Editing a minibinder against a nuclear transport factor 2 family protein

The starting design was a 93-residue minibinder, modelled with its first and third helices lying against a nuclear transport factor 2 family protein from Pseudomonadota.

Target sequence: MNQANKDTAKKFLDALGASEIETVKGLIADDIVAVCTGTSLLSGTRGHAEIVGAGDIFKKITKSGLRFEILSMTAEDDRVSVEAQGHAELVSGARYDNQYHFLFFIRDGRVFKMKEYIDTKLADAVLAPLFASAAA

Starting binder: SNIIETELDPAMAAFLGYIFKVAVRKYPDENAEELLEELKKAEKEDKTLTLKIDVKNRIIIATIDGKEKIYKYSKGKKAMEFLVEFLRNALGV

Computed backbone of the complex, before any changes:
């Protein structure tokens, strides 16, 4: 059902951004495969542990967590495409307002695969200043 | 503060290893590679890892099950400096 899958995707993003870890665990498959595209510090393939750990780490580095503002969702079959604006203030005082596209693959109310597309230049500039030199 | 200390459960160690891996690939360094393997070990063995960092003296101590491993690094070792800076931001110090 398209609406049930949209609800799952929204719940996942809300819970992940708020670091509601038990809720996140209930919304992902044990063998989930998540890919963040590109060549930034956040890029690569994540499993269950990395997704849970990302929530906790972002809770530590932000003043009030990461809030995903959903701009649109489109669902077909087992997939949900989400366009989102992120909102976060790091404990350092810097803004981390990345832009996101997520493609979720959902079965039985759980995300079992996802792809994440972000502004990789912003991610590196804010989270990894040593990699974000002008000549990078 | 010149001293950073944090306790990482296995999931946190996995994610920290995930981002540290990018730095180690770009700026290879034997001590950074060994520390990356220690982070992976914590997740694989489902164990808590404690990091204690003396920023002034550039010493990182990783502890799993009471066994310490000590990683000294020089100025300019960018993978280690990235890890320290990232954790400093996370702890607000």
């Amino acid at each position: 059902m398209n609406q049930a899958n949209k609800d799952t995707a929204k719940k996942f993003l809300d819970a992940l951004g708020a670091s509601e870890i038990e809720t996140v665990k209930g919304l992902i498959a044990d063998d989930i495969v998540a890919v963040c595209t590109g060549t930034s510090l956040l890029s690569g393939t994540r499993g269950h542990a990395e997704i849970v750990g990302a929530g906790d780490i972002f809770k530590k580095i932000t003043k009030s967590g990461l809030r995903f503002e959903i701009l649109s969702m489109t669902a077909e079959d087992d997939r949900v495409s989400v366009e989102a604006q992120g909102h976060a203030e790091l404990v350092s005082g810097a803004r981390y307002d990345n832009q996101y596209h997520f493609l979720f693959f959902i079965r039985d109310g759980r995300v079992f695969k996802m792809k994440e597309y972000i502004d990789t230049k912003l991610a590196d500039a804010v989270l990894a200043p040593l990699f974000a030199s002008a000549a990078a | 503060s010149n001293i950073i200390e944090t306790e990482l459960d296995p999931a946190m160690a996995a994610f920290l290893g995930y981002i540290f891996k990018v730095a180690v690939r770009k700026y290879p360094d034997e001590n950074a590679e060994e520390l990356l393997e220690e982070l992976k070990k914590a997740e694989k063995e489902d164990k808590t890892l404690t990091l204690k960092i003396d920023v002034k003296n550039r010493i990182i101590i990783a502890t799993i099950d009471g066994k310490e491993k000590i990683y000294k690094y020089s100025k300019g070792k960018k993978a280690m400096e990235f890890l320290v800076e990232f954790l400093r931001n996370a702890l607000g110090v």

On the binder's first helix, F15 sat against target E50, G53, A54, I57 and F58, while Y18 hydrogen-bonded to target R46 and the backbone of L42, S43 and G44. On the third helix, binder F82 touched target L41, A128 and F131. All structures and binding effects here were computed, and none was measured. Edits are always to the binder, and each mutant was compared with the parent, meaning the best design up to that point.

1. M12E/V22T changed two first-helix residues: M12 lay against target D56, I57 and K60, and V22 against target L41. The mutant was superior by the score and became the parent. E12 formed a salt bridge with target K60, though it also sat near the like-charged D56. T22 kept the L41 contact, and binder E7 gained a backbone hydrogen bond to K60. The added polar contacts may have helped, but neither edit can be credited alone.

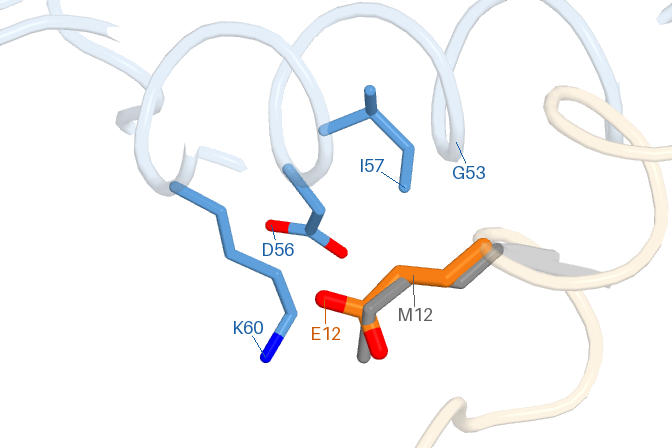
M12E with target D56, I57 and K60, showing the old side chain in gray, the new one in orange and target residues in blue. Each close-up shows one of several predicted models, with close polar atoms joined by dashes; the discussion ignores those that don't recur across predictions.

2. A14D/F82M replaced an alanine touching target A49 and E50, and the ring against target L41, A128 and F131. By the score it was far inferior. No reliable binding mode emerged, so I can only suspect repulsion between D14 and target E50, loss of the aromatic packing, or both.

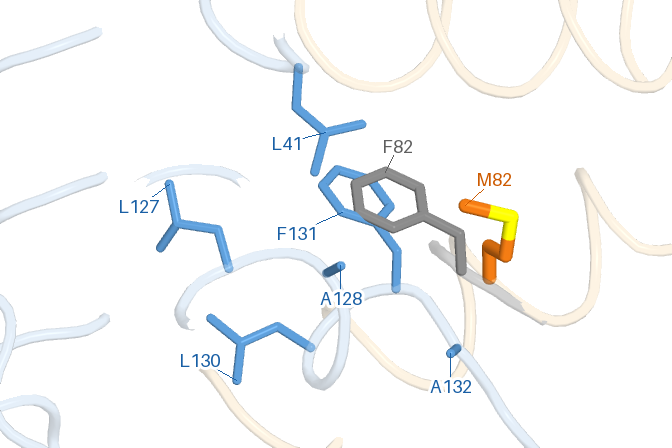
F82M with target L41, A128 and F131.

3. In F15I/Y27F, F15 had covered target G53, A54, I57 and F58, and loop residue Y27 had touched target F131. This pair was far inferior by the score, and the binder could not be placed with confidence. A branched isoleucine may fit poorly where a flat ring lay over small residues, though the lost tyrosine hydroxyl could also matter.

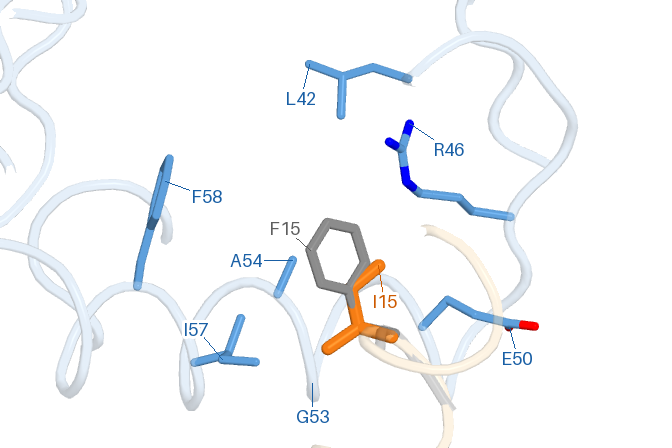
F15I with target G53, A54, I57 and F58.

4. I19Q/F82V altered two residues that shared target L41, with F82 also reaching A128 and F131. The score put it far below the parent. The complex was too uncertain to read contacts from, but one more polar and one smaller side chain plausibly weakened this hydrophobic cluster.

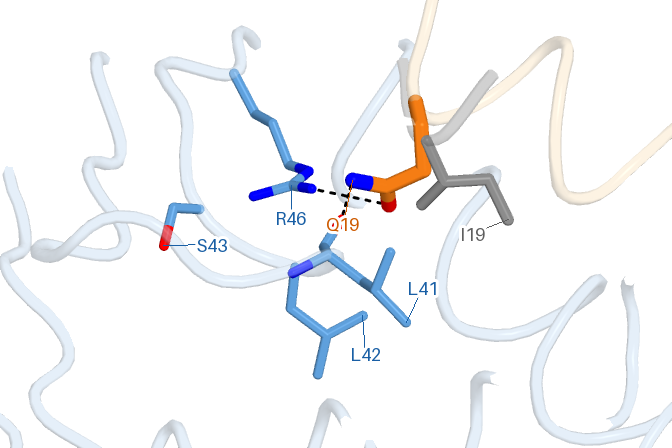
I19Q with target L41, L42 and R46.

5. L8K/T22V changed a strand leucine that grazed target I57 and reverted the threonine on target L41. The result was inferior by the score. V22 still touched L41, but K8 sat near target K60, and binder E7 lost its hydrogen bond to that lysine. Charge repulsion is a reasonable explanation, although the reversion may have contributed.

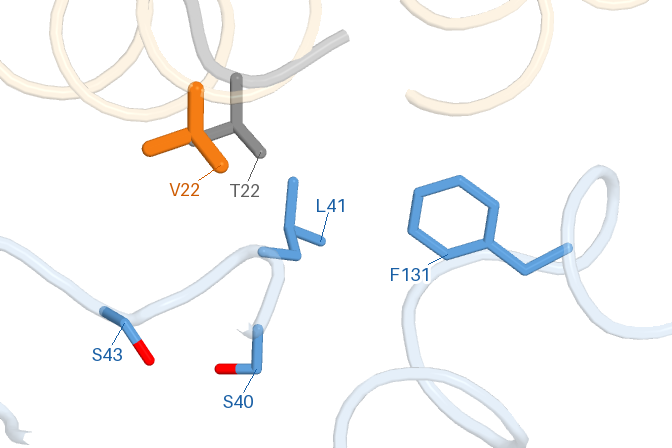
T22V with target S40, L41 and F131.

6. E12Q/N89E swapped the salt-bridge partner of target K60 and a third-helix asparagine at the fringe of target V91 and S92. It proved inferior by the score. Q12 traded the salt bridge for a hydrogen bond to target D56, while E89 only brushed target V91, S92 and V126. Either the trade or a new charge beside nonpolar residues could have been costly.

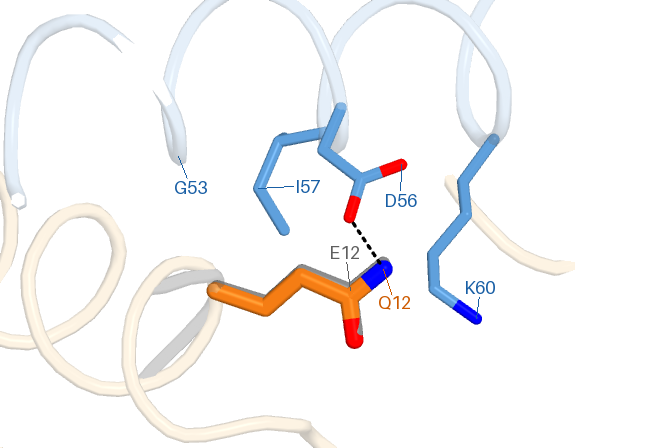
E12Q with target D56, I57 and K60.

7. T22I/N89E enlarged the residue on target L41 and again charged the one skirting target V91 and S92. This mutant was far inferior by the score. I22 kept L41, E89 made only glancing contacts, and binder E85 slipped off target L130. These small shifts do not explain so large a drop, though N89E was common to this loss and the previous one.

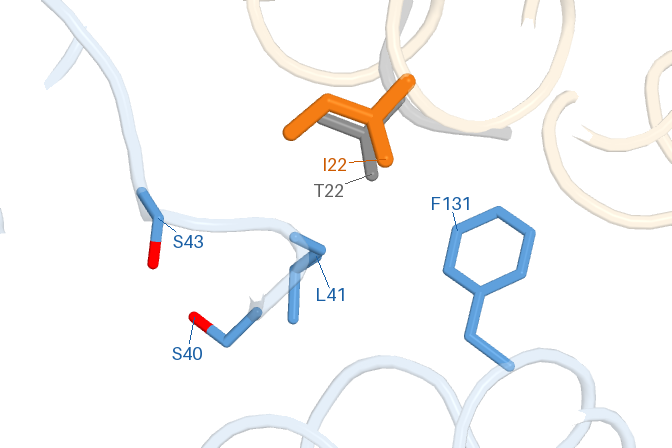
T22I with target L41, S43 and F131.

8. F15E/A23T changed the ring over target G53, A54, I57 and F58, plus a first-helix alanine touching target F131. By the score, it was inferior. T23 kept its contact. E15 made a salt bridge with target R46 but missed F58, while binder Y18 lost its hydrogen bond to R46 and binder Y27 left F131. The new ion pair apparently did not make up for those losses.

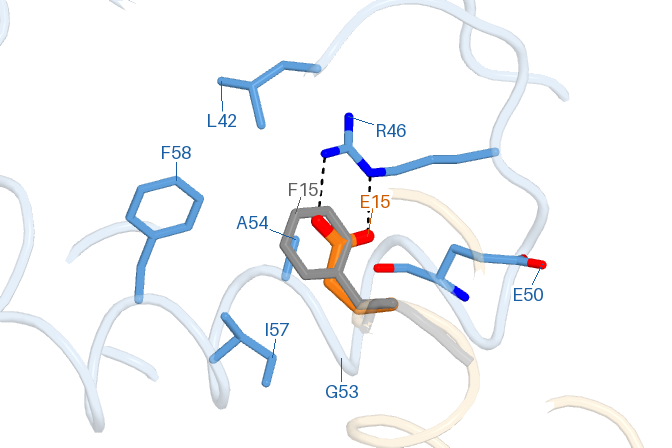
F15E with target R46, G53, I57 and F58.

9. R88K/N89M edited neighbors on the third helix: R88 had no consistent target contact, and N89 just reached target V91 and S92. The pair was superior by the score and was carried forward. K88 also had no regular partner, and M89 lightly touched target L90, V91 and L127. Methionine probably suits that hydrophobic surface, although such faint contacts are thin evidence.

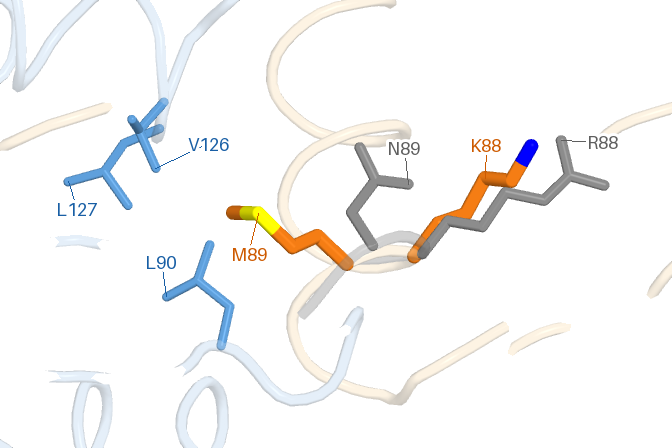
R88K/N89M with target L90, V126 and L127.

10. V55I/E85N involved a loop valine with no lasting target contact and a third-helix glutamate resting on target L130. Superior by the score, this became the parent. I55 reached target A134 and A136, and N85 hydrogen-bonded to the backbone of target L130 and A132. Binder K75 and E81 also engaged the target's C-terminal tail, while binder I19 and F82 left target L41. An amide can donate hydrogen bonds to backbone carbonyls, as a carboxylate cannot, which may have helped anchor the tail.

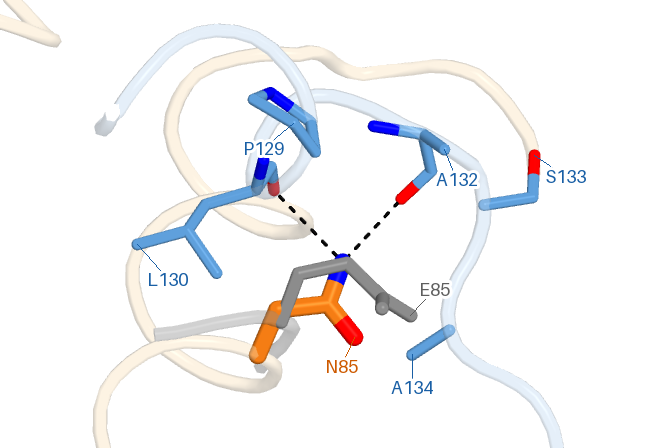
E85N with target L130, A132 and A134.

11. E12P/I55T replaced the glutamate paired with target K60 and the isoleucine on target A134 and A136. It was level with the parent by the score and was not kept. P12 touched only target D56, and T55 had no stable contact. Neither the salt bridge nor the loop packing therefore looked essential, perhaps because binder positions 9 and 12 no longer pressed negative charge toward D56.

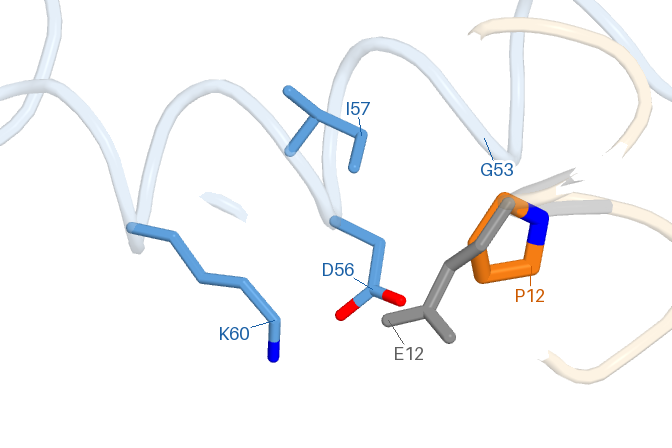
E12P with target D56, I57 and K60.

12. I55V/F82M trimmed the residue on target A134 and A136 and replaced F82, which by now lay on target L130 and F131 with a backbone hydrogen bond to L130. The mutant was far inferior by the score. V55 lost the tail, M82 kept only target F131, and binder A23 and Y27 came off F131. Since position 55 had just tolerated a change, I suspect the missing ring.

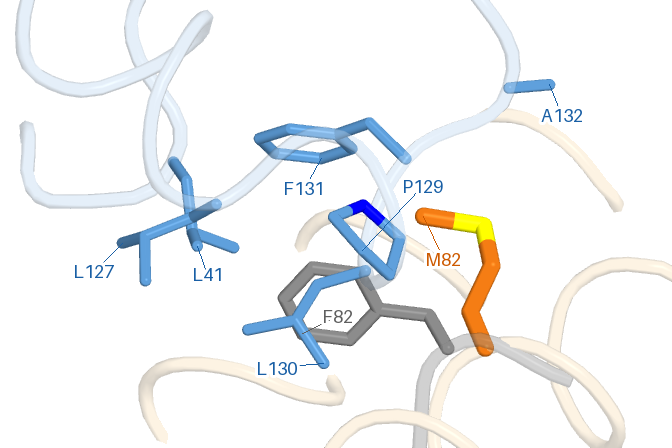
F82M with target L130, F131 and A132.

13. N2Y/F82T changed a loop residue skimming target A136 and the same ring on target L130 and F131. By the score, the pair was inferior. Y2 found no regular partner, T82 touched target L41 instead, and binder I55 and K75 lost the tail. Threonine was probably too small to hold the target's C-terminal region in place.

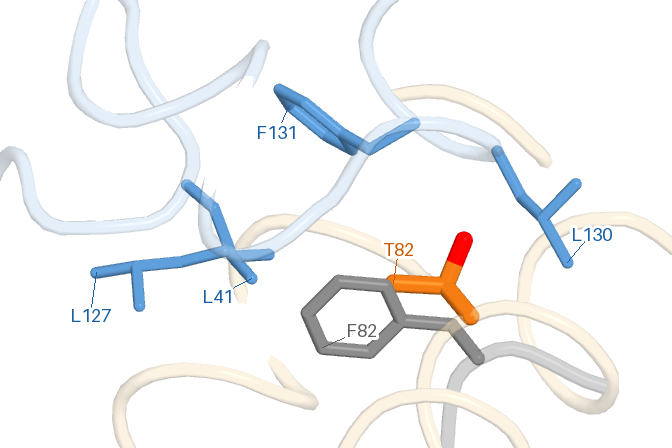
F82T with target L41, L130 and F131.

14. I55V/K78M shortened the isoleucine on target A134 and A136 and replaced a third-helix lysine at the edge of target F131. The score was essentially unchanged, and the parent stayed. V55 retained both contacts and M78 settled against F131. Valine thus seemed tolerable at 55, strengthening the case against F82M in mutant 12.

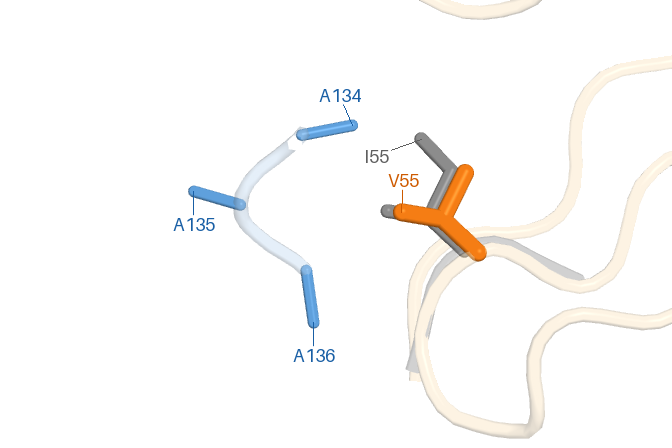
I55V with target A134, A135 and A136.

15. F86I/L91N changed a third-helix ring touching target I57, I61 and L130, and a leucine with no consistent target contact. It was superior by the score and took over as parent. I86 kept only L130, and N91 stayed off the interface. Binder I19 gained target L42, binder E81 gained target A132, and binder M89 gained target V91. The smaller residue at 86 may have let the helices settle closer, but the edits were not separated.

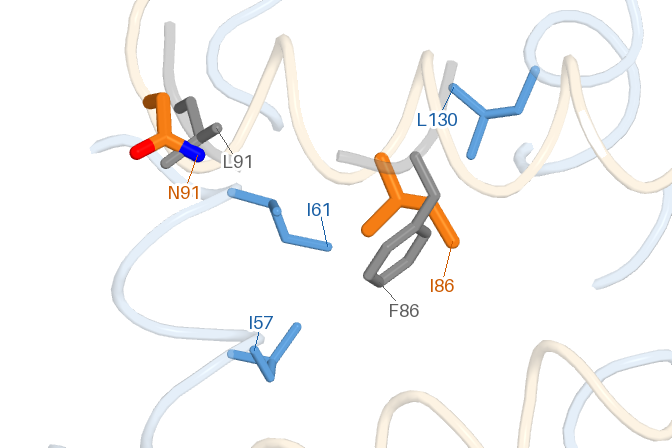
F86I/L91N with target I57, I61 and L130.

16. D9N/G76V altered two loop residues, an aspartate near target D56 and a glycine grazing target S133. It tied with the parent by the score and was left behind. N9 removed the like-charge pairing, V76 had no stable contact, and contacts along the target's tail were reshuffled. That repulsion may have been minor, or its relief offset by the other edit.

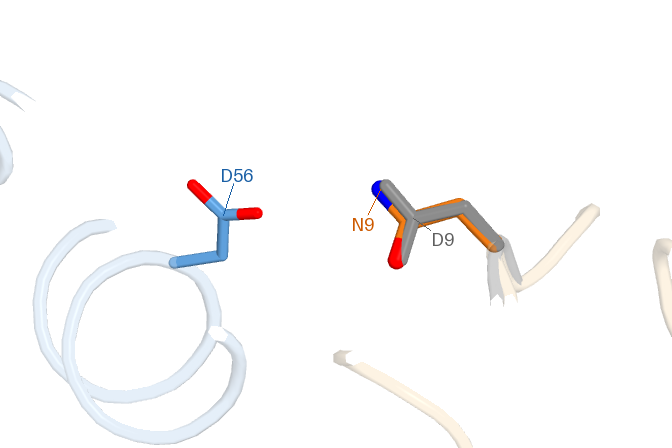
D9N with target D56.

17. I19Y/M89E replaced the isoleucine on target L42 and the methionine by then packed against target I61, L90 and V91. This was far inferior by the score, and the binder adopted a different position. Y19 touched target L41, L42 and R46, while E89 lay near the like-charged target D124. Extra bulk at 19 and a charge in place of hydrophobic packing at 89 were both plausible causes.

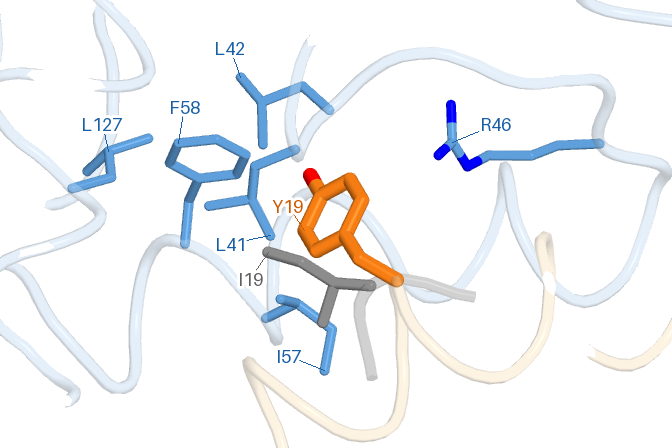
I19Y with target L41, L42 and R46.

18. I19F/N85S changed the isoleucine on target L42 and the asparagine bonded to the backbone of target L130 and A132. By the score it was far inferior. F19 reached target L42 and L127, S85 bonded to the backbone of target L130 and A134, and binder I55 and K75 lost their tail contacts. The ring may have crowded the interface, or the shorter serine may have held the tail less well.

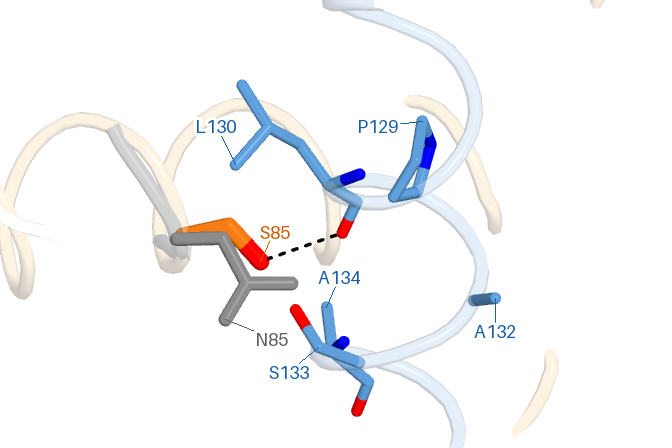
N85S with target L130, A132 and A134.

The best design overall was mutant 15, carrying M12E/V22T/V55I/E85N/F86I/R88K/N89M/L91N. It was far superior to the start by the score, with a confidently predicted interface.

Final binder: SNIIETELDPAEAAFLGYIFKTAVRKYPDENAEELLEELKKAEKEDKTLTLKIDIKNRIIIATIDGKEKIYKYSKGKKAMEFLVNILKMANGV

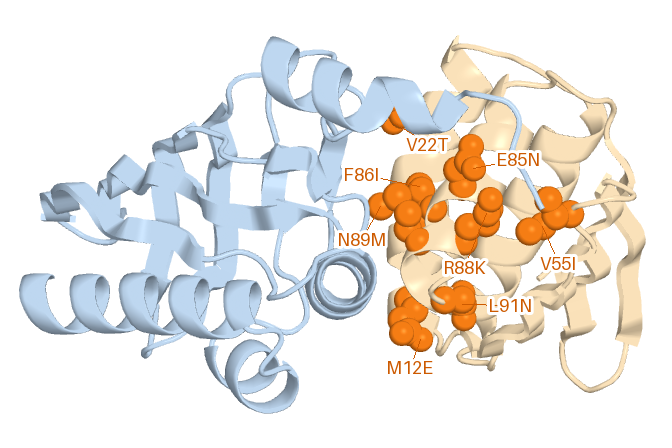
The whole final complex, with the target in pale blue, the binder in pale orange and side chains that differ from the start as orange spheres.

Because edits came in pairs, the lessons are inferences. The predictions favor phenylalanine at binder 15, over target G53, A54 and I57, and at binder 82, on target L130 and F131; every mutant replacing either was inferior. Binder Y18 was never edited, but its hydrogen bonds to target R46 and the L42 to G44 backbone looked central.

Around these anchors, the predictions favor asparagine at binder 85 for the backbone of the target's tail, methionine at 89 for target I61, L90 and V91, isoleucine at 19 and 86, and threonine at 22. Glutamate at binder 12 suited target K60 but appeared dispensable, and position 55 was forgiving. They argue against glutamate at binder 89, aromatic or polar replacements at 19, and, more tentatively, aspartate at 14 beside target E50 or lysine at 8 beside target K60.